# Fitting a minibinder to a polar site on an XRE family regulator

A surface of arginines, serines and glutamine poses a chemical problem for a binder. Water already satisfies these groups, so a partner that displaces it must supply well-placed interactions in return. Such a surface is on offer in our target, an XRE family transcriptional regulator from Burkholderiaceae, whose sequence here may represent a single domain.

Target sequence: MNSPANYAFGKALRSLRARRGMSQYSLANEANLDRSYISLLERGHRSPTLETMCSLAQALNVSIGEMIFVVESFLSAKK

The starting minibinder, 66 residues long: SEVEEMAEAVIAELKELGVKNVEIAFEVVDDFFDDELGEKVSEETKKEARKELKKLVEEYIRKQNQ

Modelled complex:
């Protein structure tokens, strides 16, 4: 639950989704995932698989590299 | 007040994430209550606090979009 990596991924996902102006429902639909799963990911309660990360990146129209860059920014910005 | 403190925490996250859309901001509020309030808070209490917090967050977003 309190995994730094899961927390950082959740923050990155929410940030990238917000940049696209996408609701959780829209992102879930584009990635062929459940909205509740998106919420769990964004809250840091789940660890995404690489396949899930690829599906989300494709739905968000970003590369995996760009997604990971954003994840790292939240890992580095710990308070 | 307690709701105002919650609003400050949520608004700080919205600012960090760059959220400018009210619908997305409300999703952040809803997730906040799913994580921050324990099982000891009744659903009725959560409902009222969530409604008030959404009003404060909406006001913040509206000001940012001026």
């Amino acid at each position: 639950m309190n995994s730094p990596a899961n927390y950082a991924f959740g923050k990155a996902l929410r940030s990238l989704r917000a940049r696209r102006g996408m609701s959780q429902y829209s992102l879930a639909n584009e990635a062929n995932l459940d909205r509740s799963y998106i919420s769990l990911l964004e809250r840091g309660h789940r660890s995404p698989t690489l396949e899930t990360m690829c599906s989300l990146a494709q739905a968000l129209n970003v590369s995996i590299g760009e997604m990971i860059f954003v994840v790292e920014s939240f890992l580095s910005a710990k308070k | 007040s307690e709701v105002e403190e919650m609003a400050e925490a949520v608004i700080a996250e919205l600012k960090e994430l760059g959220v400018k859309n009210v619908e997305i901001a409300f999703e952040v509020v809803d997730d906040f209550f799913d994580d921050e309030l324990g099982e000891k808070v009744s659903e009725e209490t959560k409902k009222e606090a969530r409604k008030e917090l959404k009003k404060l967050v909406e006001e913040y977003i509206r000001k940012q979009n001026q």

All structures and binding effects described here are computed, and none has been measured.

Each variant is made from the best design so far, called the reference, and compared with it. Substitutions carry forward only when a variant becomes the reference. Target residues are always labelled as such, and all others belong to the binder.

## Helix 1 and the first half of helix 2

Given L17->W in helix 1 and E27->Q in helix 2, the binder will likely bind the target worse. One substitution adds a bulky aromatic ring, and the other replaces a carboxylate with a neutral amide. Neither the starting design nor this variant can be placed reliably on the target, so contacts cannot explain the difference.

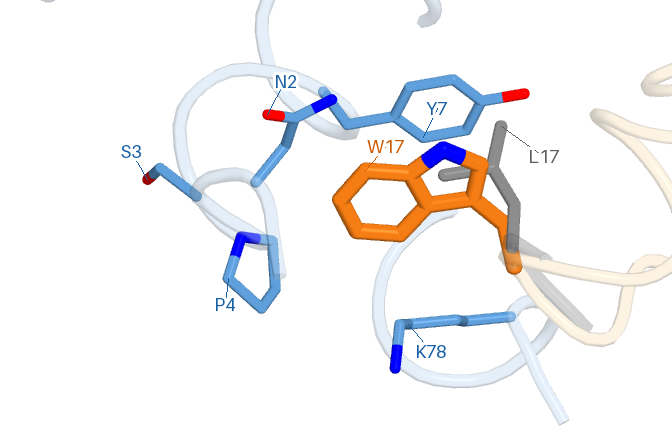
L17->W near target P4, Y7 and K78, with the old binder laid onto the new pose; in close-ups the old side chain is gray, the new one orange and target residues blue. Throughout, dashed lines are the polar contacts of just the one model drawn; only those that persist from model to model count as bonds in the text.

Swap in E27->T alone and the design ends up a weaker binder in the prediction. Threonine is shorter than glutamate, uncharged and less favorable in a helix. Any of these could matter, but the binding geometry remains uncertain.

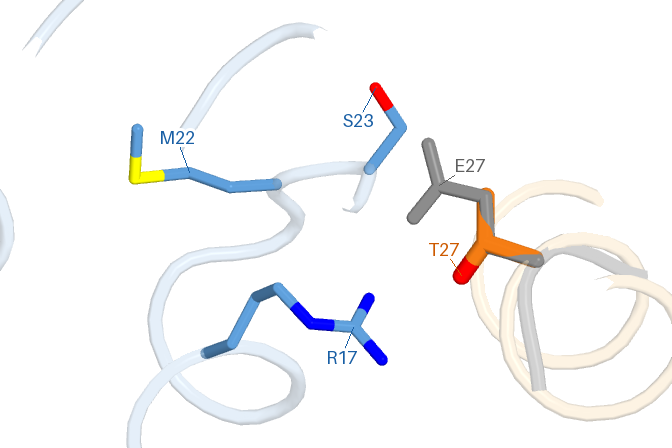
E27->T with target R17, M22 and S23, the old binder laid onto the new pose.

Our model suggests that combining E16->D, L17->A and D31->K hinders recognition of the target. Two side chains in helix 1 shrink, while a charge in helix 2 reverses. With three changes and no dependable pose, the cause stays open.

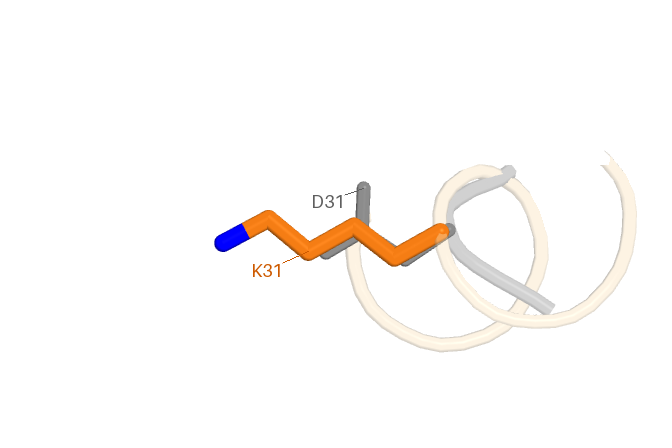
D31->K, the old binder laid onto the new pose, with no target residue close enough to draw.

When E13->Y, E23->V and E27->G are applied, binding is expected to weaken. Three negative charges disappear across the two helices, and glycine may loosen helix 2. These are general chemical possibilities, since there are still no trustworthy contacts to inspect.

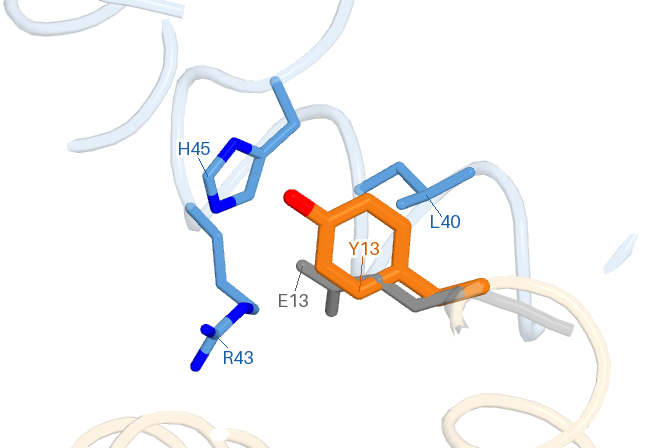
E13->Y with target L40, R43 and H45, the old binder laid onto the new pose.

Edited by E13->W alone, the binder is predicted to bind less strongly. Trading this helix 1 acid for a large aromatic group leaves the pose unresolved, so we cannot tell whether lost charge or added bulk is responsible. The starting design remains the reference.

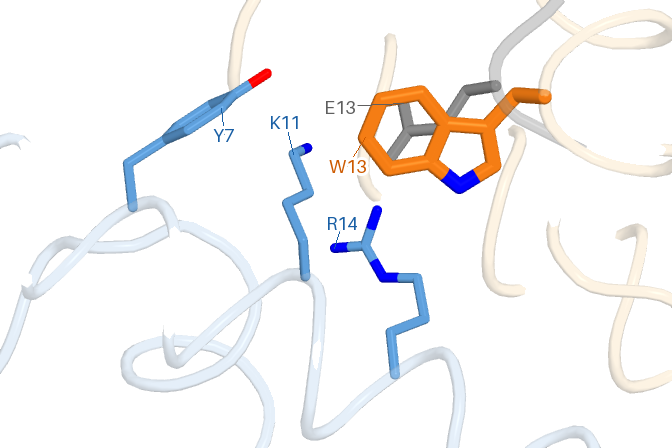
E13->W with target Y7, K11 and R14.

If the binder is given E27->D, it will likely bind the target better. Where the glutamate design has no reliable placement, this one settles into a defined pose. D27 forms a salt bridge (a close pairing of opposite charges) with target R17, hydrogen-bonds to the backbone of target Q24 and rests against that same residue.

Aspartate keeps the charge of glutamate but is one methylene group shorter. A backbone partner has little freedom to move, so the shorter reach plausibly makes it easier to meet both partners at once. This variant becomes the reference.

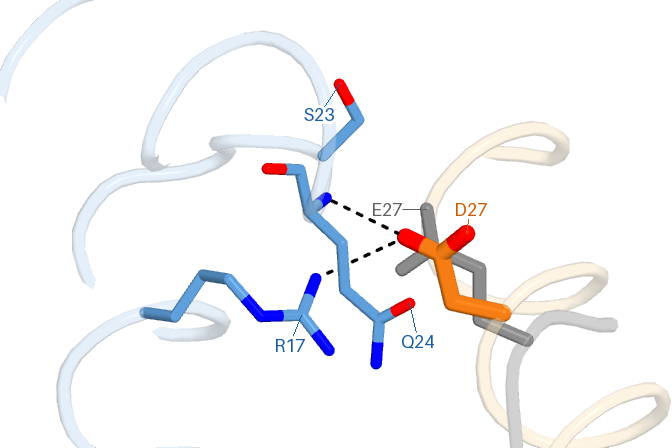
E27->D with target R17, S23 and Q24.

## The second half of helix 2

Swap in D34->E, D35->E and V41->A, and the modelled result is a stronger binder. Position 34 only grazes target R43 with either acid, and loop position 41 makes no persistent contact before or after. At position 35, both acids form a salt bridge with target R43 and a hydrogen bond to target H45, but the packing shifts from the arginine to the histidine.

The longer side chain may suit this pair better, and glutamate also generally favors helices more than aspartate does. No single substitution is isolated, and all three pass into the new reference.

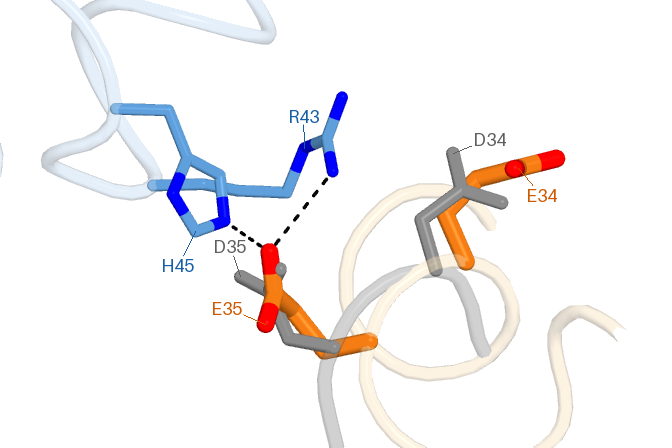
D35->E and D34->E with target R43 and H45.

Our model suggests that A12->S, L17->M and E35->D together greatly hinder recognition. In the reference, A12 has no steady partner, L17 lies against target R14 and S15, and E35 engages target R43 and H45. The variant loses its defined pose. An earlier reference docks with aspartate at 35, so that reversal alone seems an incomplete explanation; a more flexible side chain at 17 or a less stable helix 1 may contribute.

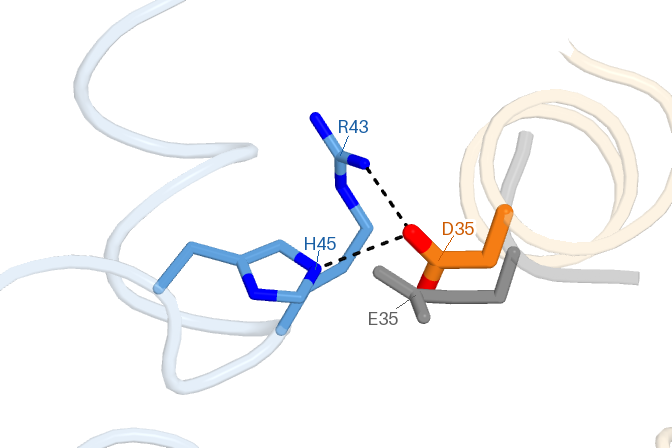
E35->D with target R43 and H45.

When D31->H and E34->W are applied, predicted binding weakens sharply. D31 sits in a dense polar network, packing against and forming salt bridges with target R14 and R43 while hydrogen-bonding to target Q24 and S39. E34 merely brushes target R43. The variant has no reliable placement, and disruption of the D31 network is a reasonable suspect, although the tryptophan could also interfere.

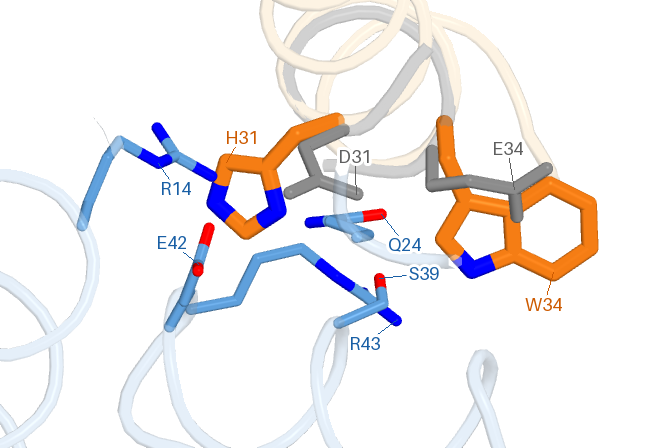
D31->H and E34->W laid onto the earlier pose, with target R14, Q24, S39, E42 and R43.

Edited by I24->F and E35->Y, the binder is expected to hold the target less strongly. Early in helix 2, I24 nestles against target loop residues G21 and M22, where a phenyl ring may fit poorly. Farther along, tyrosine cannot reproduce the salt bridge from E35 to target R43. The pose becomes uncertain, and either substitution could be responsible.

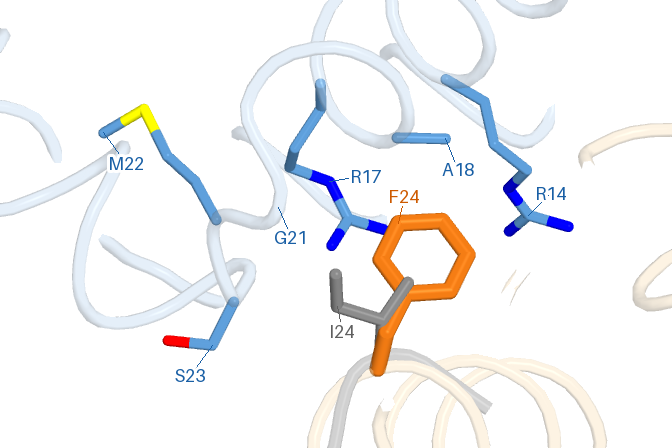
I24->F with target R14, R17, A18, G21, M22 and S23.

## The connecting loop and the middle of the interface

Given K20->R and F33->V, the binder will likely bind the target far better. Neither loop position 20 nor helix 2 position 33 makes a lasting target contact, before or after, so the contacts do not explain this large gain. An effect on the binder's own shape is possible but remains a guess. Both substitutions enter the reference.

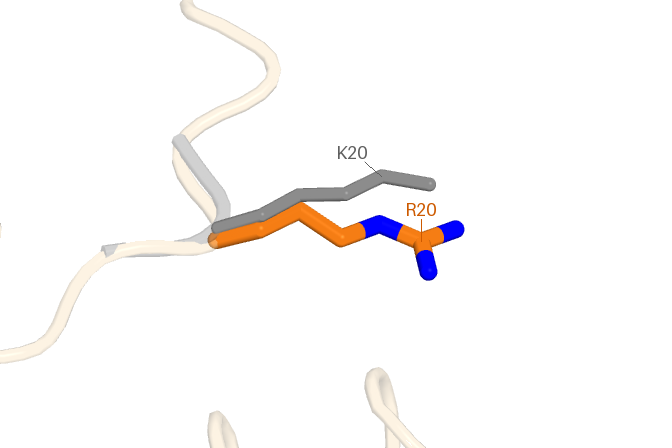
K20->R, with no target residue close enough to draw.

Swap in D31->H by itself and the design ends up a far weaker binder in the model. In this reference, D31 pairs with target R14, hydrogen-bonds to target Q24 and S39, and leans on target R43. With histidine, no dependable pose remains, showing that this substitution is damaging even without tryptophan at 34.

Notice that D31 also lies near a like charge, target E42. Removing that repulsion might look attractive, but a bulkier, mostly neutral ring apparently sacrifices much more than it relieves.

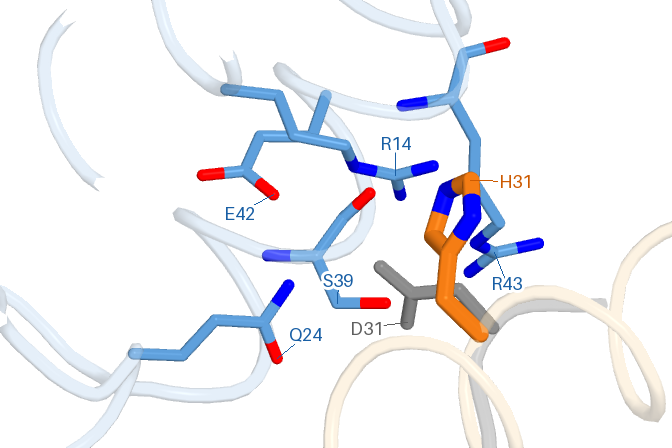
D31->H laid onto the earlier pose, with target R14, Q24, S39, E42 and R43.

Our model suggests that N21->E, F32->E and E58->K together enhance recognition of the target. Loop position 21 goes from no steady contact to a glancing one with target G21. Position 32 in helix 2 and position 58 in helix 3 have no regular target partner in either design.

New packing appears elsewhere, as I24 reaches target S23 and V28 meets target R14. This suggests a small adjustment in how helix 2 sits, though it cannot be assigned to one substitution. The variant becomes the reference.

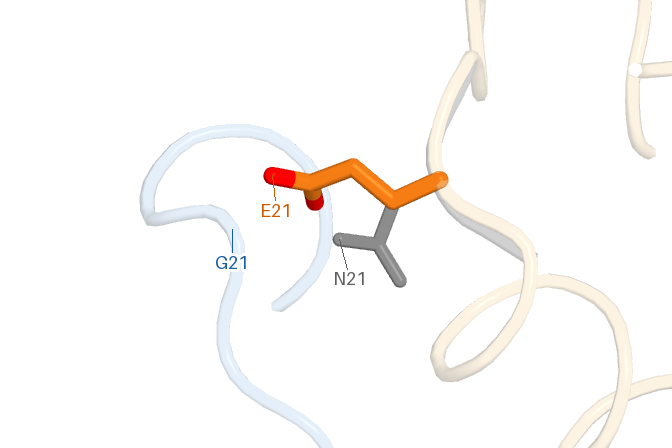
N21->E with target G21.

## The acidic face of helix 2

When N21's replacement is changed again by E21->T, together with D27->E and E35->D, binding is predicted to weaken greatly. T21 no longer brushes target G21, yet the main polar links survive. E27 still pairs with target R17 and bonds to the backbone of target Q24, and D35 still engages target R43 and H45.

The packing changes more. Position 35 stops resting on its two partners, I24 loses target S23, and both V28 and D31 lose their packing against target R14. New contacts from E27 to target S23 and from L17 to target A18 evidently do not compensate. Altered acid lengths may preserve the salt bridges at the expense of a snug fit, although the three effects cannot be separated.

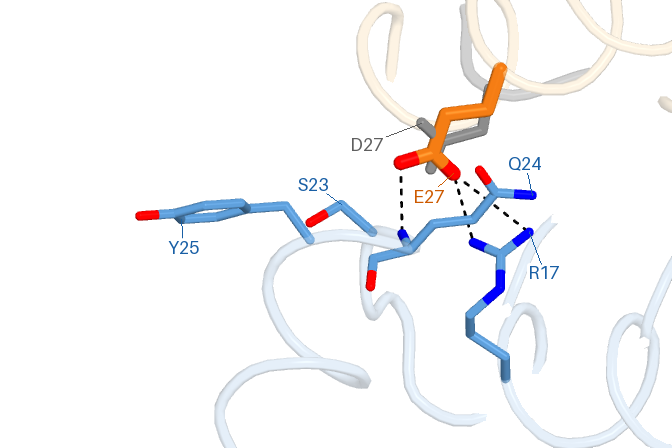
D27->E with target R17, S23, Q24 and Y25.

If the binder is edited by D31->E alone, it is expected to bind far less strongly. The network linking D31 to target R14, Q24, S39 and R43 gives way to an unresolved pose. Because the charge is unchanged, geometry is the likely cause: the longer side chain may overshoot its hydrogen-bond partners or approach target E42 too closely. Like histidine, it may simply be too large here.

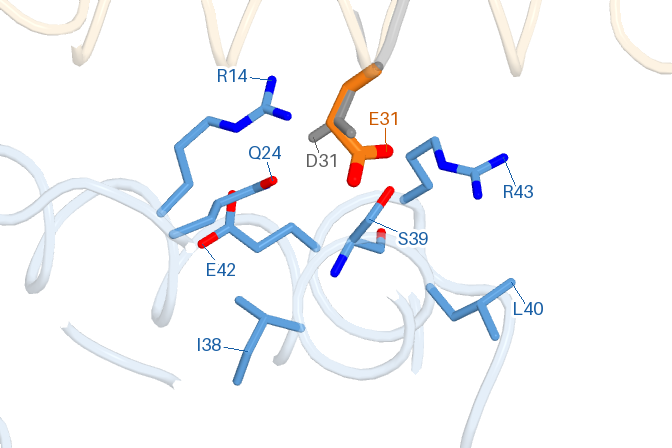
D31->E laid onto the earlier pose, with target residues including R14, Q24, S39, E42 and R43.

Given D27->Q, the binder will likely bind the target far worse. D27 ties together target R17 and the backbone of target Q24, whereas the glutamine variant cannot be placed with confidence. Glutamine can hydrogen-bond, but it is longer and cannot form a salt bridge. Taken with the other variants at 27, this suggests that both charge and short reach matter.

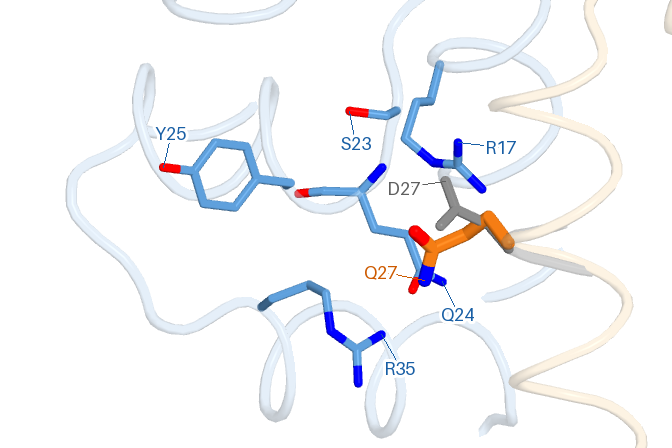
D27->Q laid onto the earlier pose, with target R17, S23, Q24, Y25 and R35.

Swap in D27->V, V28->D and E35->R, and the computed result is a much weaker binder, with no settled pose. Valine removes the carboxylate that pairs with target R17. Aspartate at 28 replaces a nonpolar contact with target R14, and arginine at 35 puts a positive charge where an acid meets target R43. Each is a plausible liability, but their shares are unknown, and the reference stands.

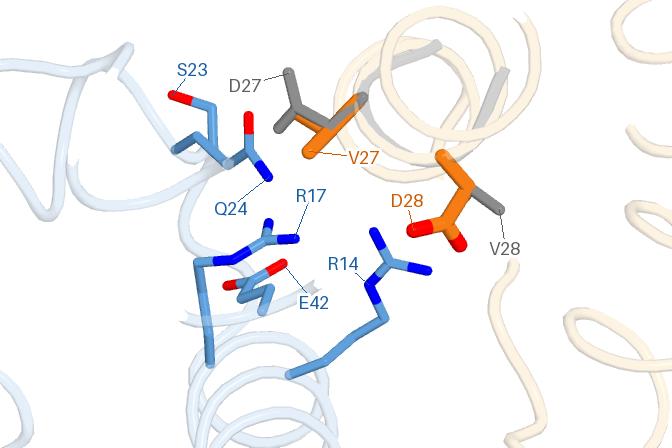
D27->V and V28->D laid onto the earlier pose, with target R14, R17, S23, Q24 and E42.

## The interface as a whole

The best design overall carries K20->R, N21->E, E27->D, F32->E, F33->V, D34->E, D35->E, V41->A and E58->K. It is predicted to bind far better than the starting design, through a confidently modelled interface.

Its sequence is: SEVEEMAEAVIAELKELGVREVEIAFDVVDDEVEEELGEKASEETKKEARKELKKLVKEYIRKQNQ

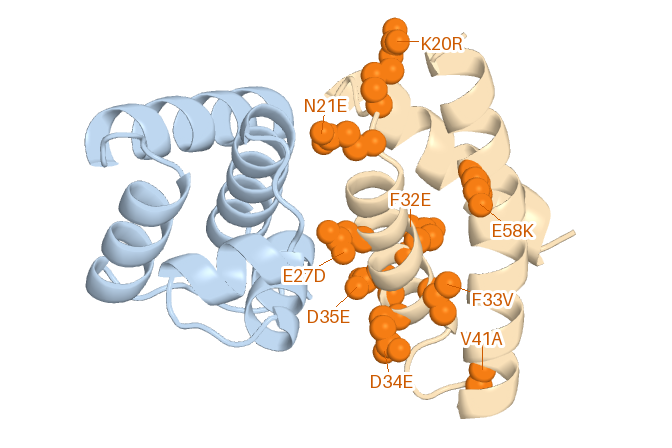
The whole final complex, with the target pale blue, the binder pale orange and side chains that differ from the start as orange spheres.

The predictions favor a row of acids along helix 2, each of a particular length. The clearest preferences are aspartate at 27, facing target R17 and the backbone of target Q24, and aspartate at 31, among target R14, Q24, S39 and R43. Glutamate appears preferable at 35, beside target R43 and H45, though that evidence comes only from combined substitutions.

Around this row, modest nonpolar side chains supply the packing: L17 against target R14 and S15, I24 along target G21, M22 and S23, and V28 against target R14. E13 adds salt bridges to target K11 and R14, and E23 hydrogen-bonds to target S23. Arginine at 20 and valine at 33 are worth keeping as a pair, although their predicted benefit is unexplained.

The predictions argue against neutralizing or reversing the interface acids, and every variant that puts an aromatic ring at a contact position fares worse, often alongside other changes. They also warn against treating aspartate and glutamate as interchangeable, since this target appears to select for the reach of a side chain as well as its charge.